Side chains at the interface of a minibinder and a bacterial toxin

The surface we are looking at is a patchwork of loops, strands and helices, where aromatic rings lie among acidic and basic side chains. It belongs to a nucleotidyl transferase of the AbiEii/AbiGii toxin family, from Pseudomonadota, and a 92-residue minibinder covers it with four strands and their adjoining loops.

The target: MTTGAQIRKMVKPLLERHDDLAMVGRFMVVKPIHHLRRGVYIDYCRTPRMFDPRTVVDILIPAKDPGSLGLGDFLTDPGIGYWDSTNPDAVERFFSLLEKKILPKLRSTTTFDQYQELAAYYRATAGYYDRQRFVEMLIATAKGDFELALSILEPQQDKQRYLTTIAPSFYPALLARDRIEIAKVLHEWEALAVQKCKLEKFWEPTPFPLELEGA

The starting binder: MLITFEQLKKLVEELDKDPDSDVKAVIEIDVSDDGIYFAIELLVVSKKGVAQYYANFSSSDVSLDEVEKLIRKLIKLVESRGGHADVSISLI

The predicted pose of the binder on its target:
Amino acid sequence: MTTGAQIRKMVKPLLERHDDLAMVGRFMVVKPIHHLRRGVYIDYCRTPRMFDPRTVVDILIPAKDPGSLGLGDFLTDPGIGYWDSTNPDAVERFFSLLEKKILPKLRSTTTFDQYQELAAYYRATAGYYDRQRFVEMLIATAKGDFELALSILEPQQDKQRYLTTIAPSFYPALLARDRIEIAKVLHEWEALAVQKCKLEKFWEPTPFPLELEGA
Amino acid sequence: MLITFEQLKKLVEELDKDPDSDVKAVIEIDVSDDGIYFAIELLVVSKKGVAQYYANFSSSDVSLDEVEKLIRKLIKLVESRGGHADVSISLI
């Protein structure tokens, strides 16, 4: 089993080349954290020297389980599968993959609209099911589209009950179009997710789009 | 590669018979008023090579009893091979 210390030692040259990267356990995160968690999760394998990286892009609300990896793909060493942390050529191929392909995509995925573009890509290629309806509701809320959020949430009584359990004021505030209370709940959810994911050092609290006057 | 529930069942049966294979899984379960939705992502490293699979289905497509049995078998298989099965459930 590749240890966290072994992973940090292996990626140190990459972190030195990129100011916007940091390690949180096995998670290589792209800084700053605003509303999206973006990075590469570096998992262990049966063979101790081998590792299994997977890309991750996820929204932080509503204080989701940090075990959920969200949108992403396993990254494979062609013809081999897992990556050999003790093979300098394999490590350089891994860094090249990250620098040339993965990091540009993660860095450019910073807004809810960009998240939704990525989600549409995975829907088309991986066939994601209706999990996106709840996420779509959350994003609509964050963007201030309360009519869309309510239309998605209205037929989903179990999700309404879940939301009431974790934030009793959320659904009433959504019905009332209470932008101030909605924003407060979203910030509280995000702060809790940041705490659960141990992202506090990299998190910059940022207004949700609903808080920005568009007109 | 996008696969059906039946293809996933057959794949898991084949992997169970190949103890040298390595398997990683991300299993996401969304419990909703209109059903339960499953998204399963697999990375398989075996003597046949390296493959990634995606299987998406719901309680309206397949029996929940069959899904429960398959998911339990998949988790046990992944963990018995030293892998990690990431399971996330969005509950009511």

All structures and outcomes here come from computation, with nothing measured at the bench. We compare each trial with the baseline, the best design up to that point.

Trial 1. Applied to the baseline, F57→W is predicted to be binding-neutral. Neither ring at this strand 3 position keeps steady contact with the target. The binder shifts, giving up bonds to target R46 and D43 and making others to target G81 and Y82, perhaps an even trade. We keep F57.

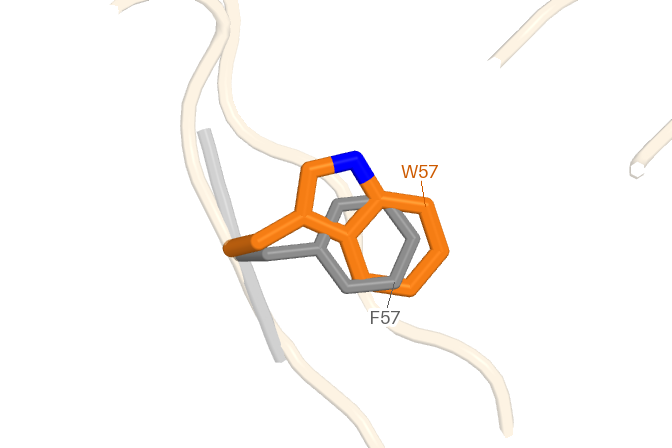
F57→W, with the old binder laid onto the new pose, the old side chain gray and the new one orange; target residues, blue in close-ups, are too distant to appear here. Each close-up shows one of several predicted models, with close polar atoms joined by dashes; the discussion ignores those that don't recur across predictions.

Trial 2. Between the baseline and the Y54→Q variant, the predicted better binder is neither. On strand 3, the tyrosine hydrogen-bonds to target D73 and rests against target A126, whereas glutamine only grazes A126. Those contacts seem to contribute little. Y54 stays.

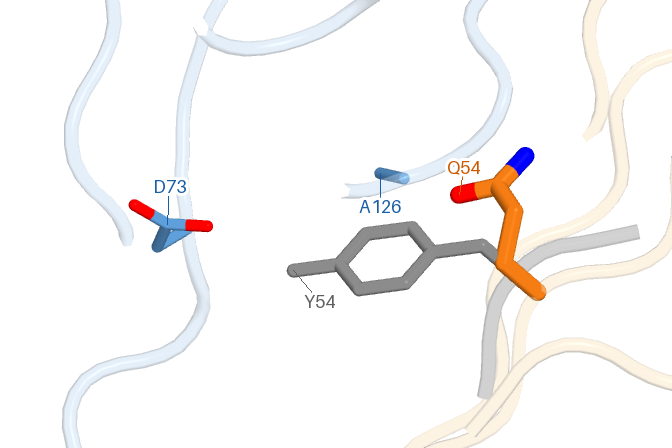
Y54→Q, with target D73 and A126.

Trial 3. In the presence of S21→Y, predicted binding appears greatly diminished. This loop serine makes a backbone hydrogen bond to target R46, and with tyrosine the binder cannot be placed reliably. The loop may not accommodate a large ring, but we have no contacts to confirm that. We keep S21.

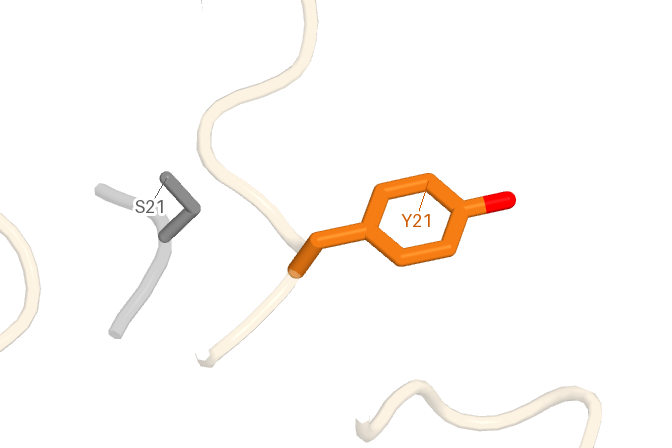
S21→Y, with no target residue near enough to draw.

Trial 4. We make two edits, K24→F and D33→Y, and the predicted outcome is a steep decline. On strand 1, K24 forms salt bridges with target D43 and D52, while loop residue D33 hydrogen-bonds to the target backbone at Q157 and D158. The variant has no dependable pose. Losing the lysine's charge is a plausible cause, though we cannot separate the edits. Both are dropped.

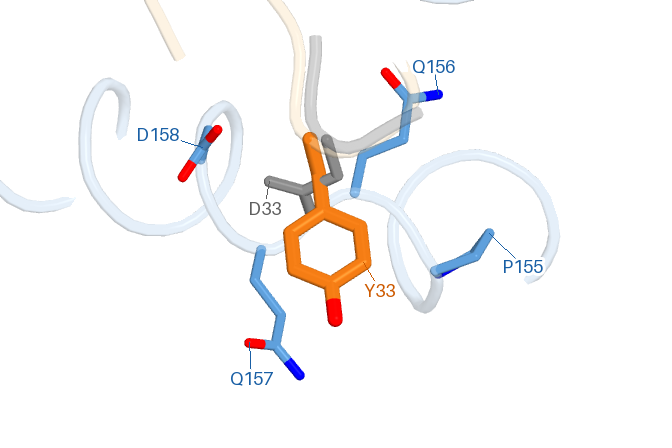
D33→Y, with the variant laid onto the earlier pose beside target P155, Q156, Q157 and D158.

Trial 5. If Q52→Y and R81→V are made, we expect binding to be badly compromised. In the baseline, Q52 on strand 3 lies against target F74, and loop residue R81 makes a backbone hydrogen bond to target R46 despite their like charges. The variant's placement is too uncertain to explain the loss, and either edit could be responsible. We keep neither.

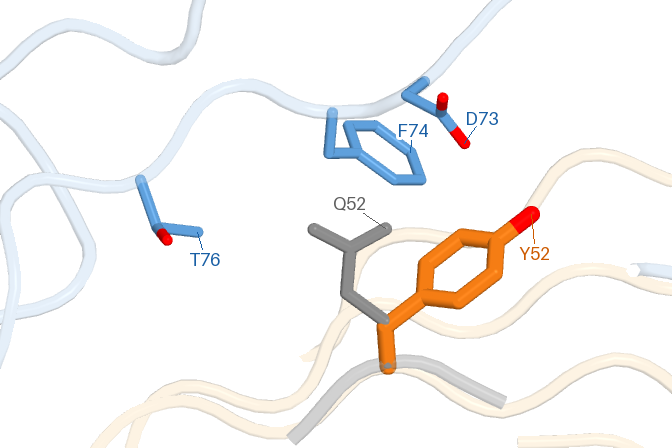
Q52→Y, with the variant laid onto the earlier pose beside target D73, F74 and T76.

Trial 6. With E41→Q, predicted affinity rises sharply. The glutamate on strand 2 forms a salt bridge with target R54, but it also sits near the negative charge of target D73. Glutamine still hydrogen-bonds to that arginine, stays against target F74 and adds a hydrogen bond to the backbone of target G72. The neutral amide probably relieves repulsion while supplying a donor that the carboxylate lacks. This becomes the baseline.

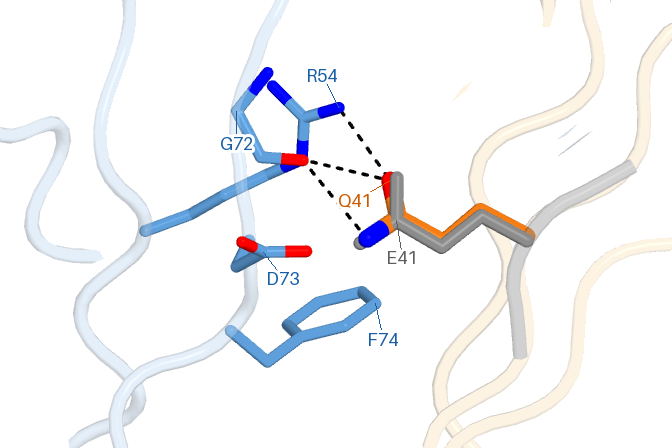
E41→Q, with target R54, G72, D73 and F74.

Trial 7. Applied to this baseline, Q52→R strongly disfavors modelled binding. Glutamine now both touches target F74 and hydrogen-bonds to its backbone. Arginine exchanges those contacts for a salt bridge with target D73, and elsewhere the binder loses bridges to target R46 and D43. The new charge pair apparently cannot make up for the disturbed fit. Q52 stays.

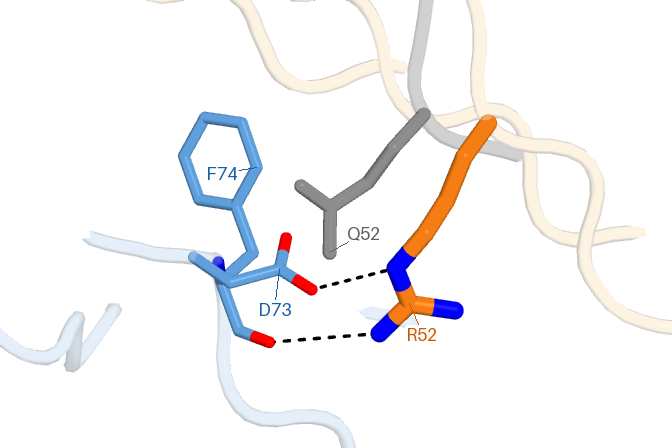
Q52→R, with target D73 and F74.

Trial 8. Between the baseline and the L43→F variant, the predicted better binder is the baseline, by far. Leucine on strand 2 nestles among target F74, T76 and Y82. Phenylalanine keeps F74 and reaches target D52, but loses the other two. A rigid, flat ring seems a poor match for this space, so we retain L43.

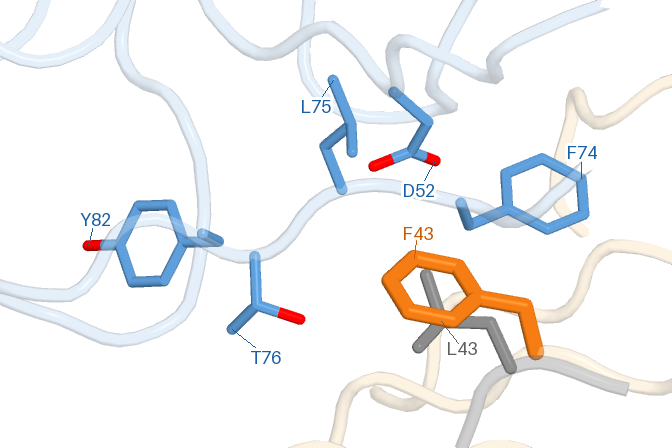
L43→F, with target D52, F74, L75, T76 and Y82.

Trial 9. In the presence of G82→E, modelled binding appears enhanced. The loop glycine only brushes target Y44, C45 and R46. Glutamate hydrogen-bonds to the backbone of target R46 and to target Y82, and leans against that tyrosine too. A polar side chain probably helps by spanning a gap, even though binder K24 loses its bridge to target D52. We carry E82 forward.

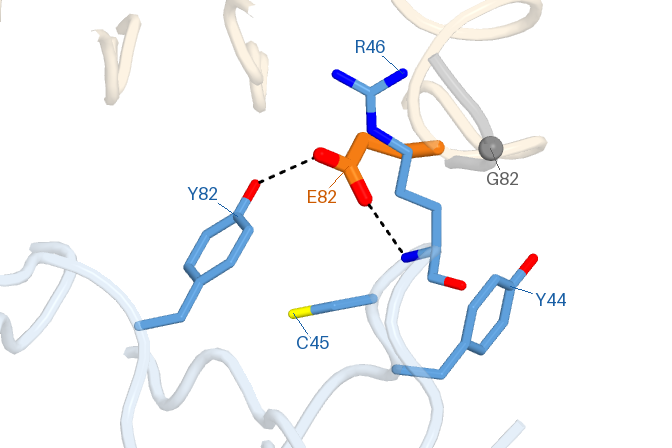
G82→E, with target Y44, C45, R46 and Y82.

Trial 10. We make two edits, D34→S and D86→I, and the computed outcome is an improvement. In the loop, D34 has no lasting contact, whereas serine hydrogen-bonds to target D158. On strand 4, D86 just skims target L69, whereas isoleucine sits against target Y41. Binder K24 also regains its bridge to target D52, although several backbone bonds to target R46 go. Shedding negative charge near acidic patches may help, but neither edit can take the credit alone. Both enter the baseline.

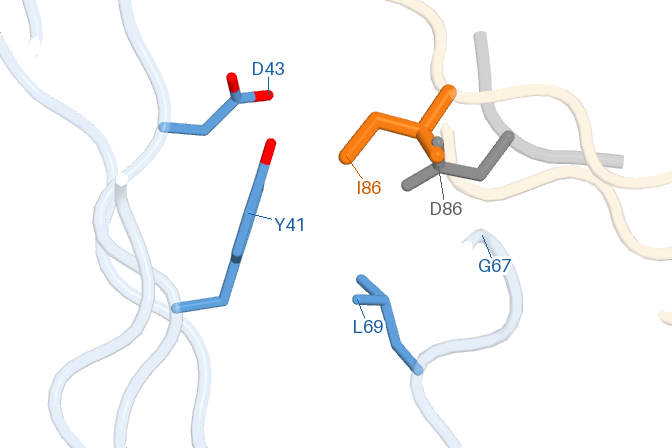
D86→I, with target Y41, D43, G67 and L69.

Trial 11. With Y54→R, predicted affinity stays about where it was. Arginine turns the hydrogen bond with target D73 into a salt bridge, bonds to the backbone of target G72, and touches target Y122 as well as A126. It also approaches the target's own R54, and that repulsion may cancel the gains. We keep the tyrosine.

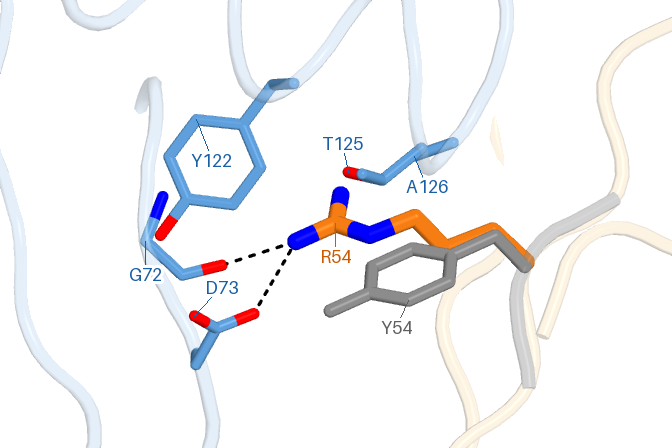
Y54→R, with target G72, D73, Y122, T125 and A126.

Trial 12. If E28→W and Q52→S are made, binding is expected to suffer severely. On strand 1, E28 forms a salt bridge with target R131 and hydrogen-bonds to target S68 and the L69 backbone. Tryptophan swaps this network for contact with target Y128. Meanwhile, serine scarcely reaches target F74, where glutamine bonds to the backbone. Either loss could matter, and both edits are set aside.

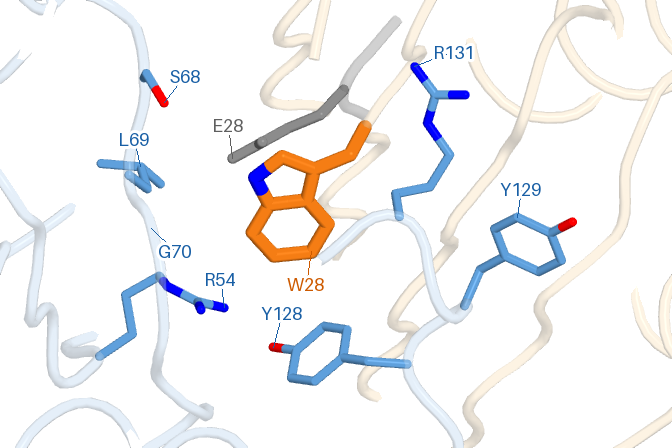
E28→W, with target residues including S68, L69, Y128 and R131.

Trial 13. Applied to the baseline, N56→H is computed to be binding-neutral. Both side chains on strand 3 lie against target Y129, but histidine gives up a hydrogen bond to the backbone of target A126. That bond appears dispensable. N56 remains.

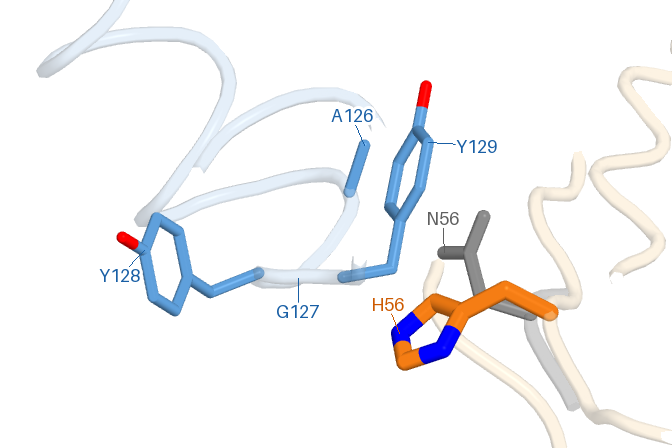
N56→H, with target A126, G127, Y128 and Y129.

Trial 14. Between the baseline and the L43→K variant, neither is predicted to bind better. Lysine loses target T76 but keeps F74 and Y82, adding a salt bridge to target D52 and hydrogen bonds to the target backbone at L75 and G81. Its flexible chain may stand in for leucine as a ring cannot, with the new bonds offsetting the cost of partly burying a charge. We stay with L43.

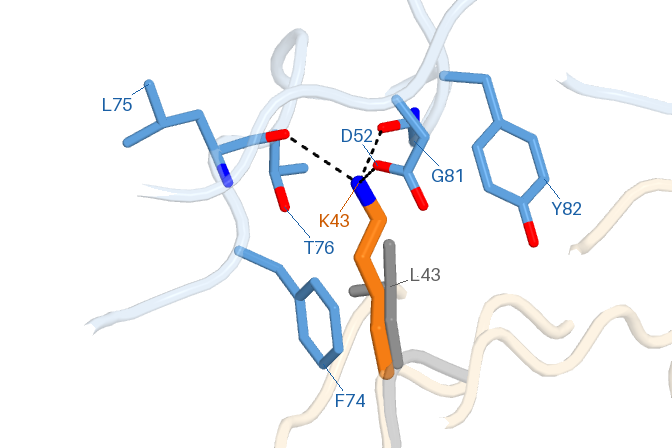
L43→K, with target D52, F74, L75, T76, G81 and Y82.

Trial 15. In the presence of Q52→M and E82→I, predicted binding appears diminished. Methionine still touches target F74 but loses the hydrogen bond to its backbone. Isoleucine preserves the backbone bond with target R46 and contact with target C45 and Y82, but not the hydrogen bonds that E82 now makes with target T47. The missing polar bonds are a likely cause, though we cannot apportion it. Neither edit is kept.

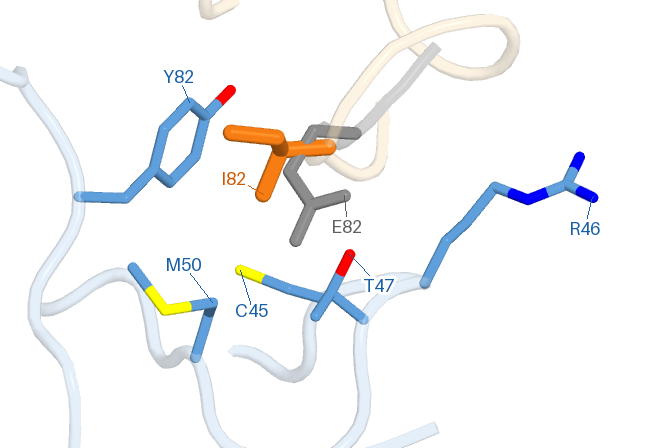
E82→I, with target C45, R46, T47, M50 and Y82.

The best design in this series, then, is the one from trial 10. It carries D34→S, E41→Q, G82→E and D86→I, has a confidently modelled interface, and is predicted to bind far better than the start.

Its sequence: MLITFEQLKKLVEELDKDPDSDVKAVIEIDVSDSGIYFAIQLLVVSKKGVAQYYANFSSSDVSLDEVEKLIRKLIKLVESREGHAIVSISLI

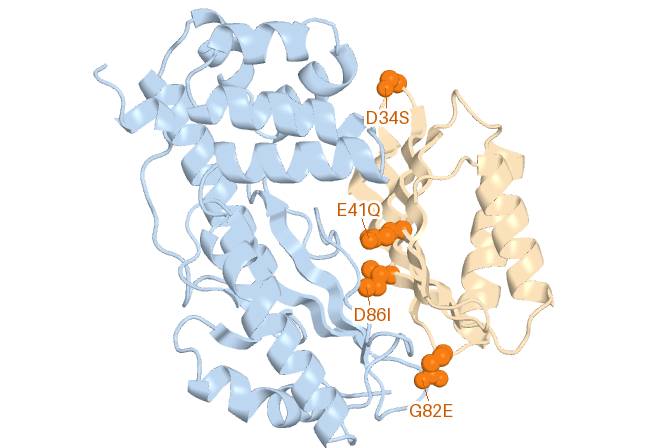
The whole final complex, with the target pale blue, the binder pale orange and the side chains that differ from the start as orange spheres.

So what does this target want? Around target F74, the predictions favor neutral amides at binder positions 41 and 52, each bonding to the target's backbone, and leucine or a flexible lysine at 43. Toward the edges, they favor a hydrogen-bonding glutamate at binder position 82 and, tested only as a pair, serine at 34 with isoleucine at 86. They also support keeping binder K24 against target D43 and D52, and binder E28 against target R131, although each is changed only alongside another edit. Binder positions 54, 56 and 57 tolerate the replacements tried, without gain.

The predictions argue against a negative charge at binder position 41, an aromatic ring at 21 or 43, and arginine at 52. On this mixed surface, a salt bridge alone does not ensure better predicted binding, so look at the neighbouring charges and at the backbone bonds you would give up.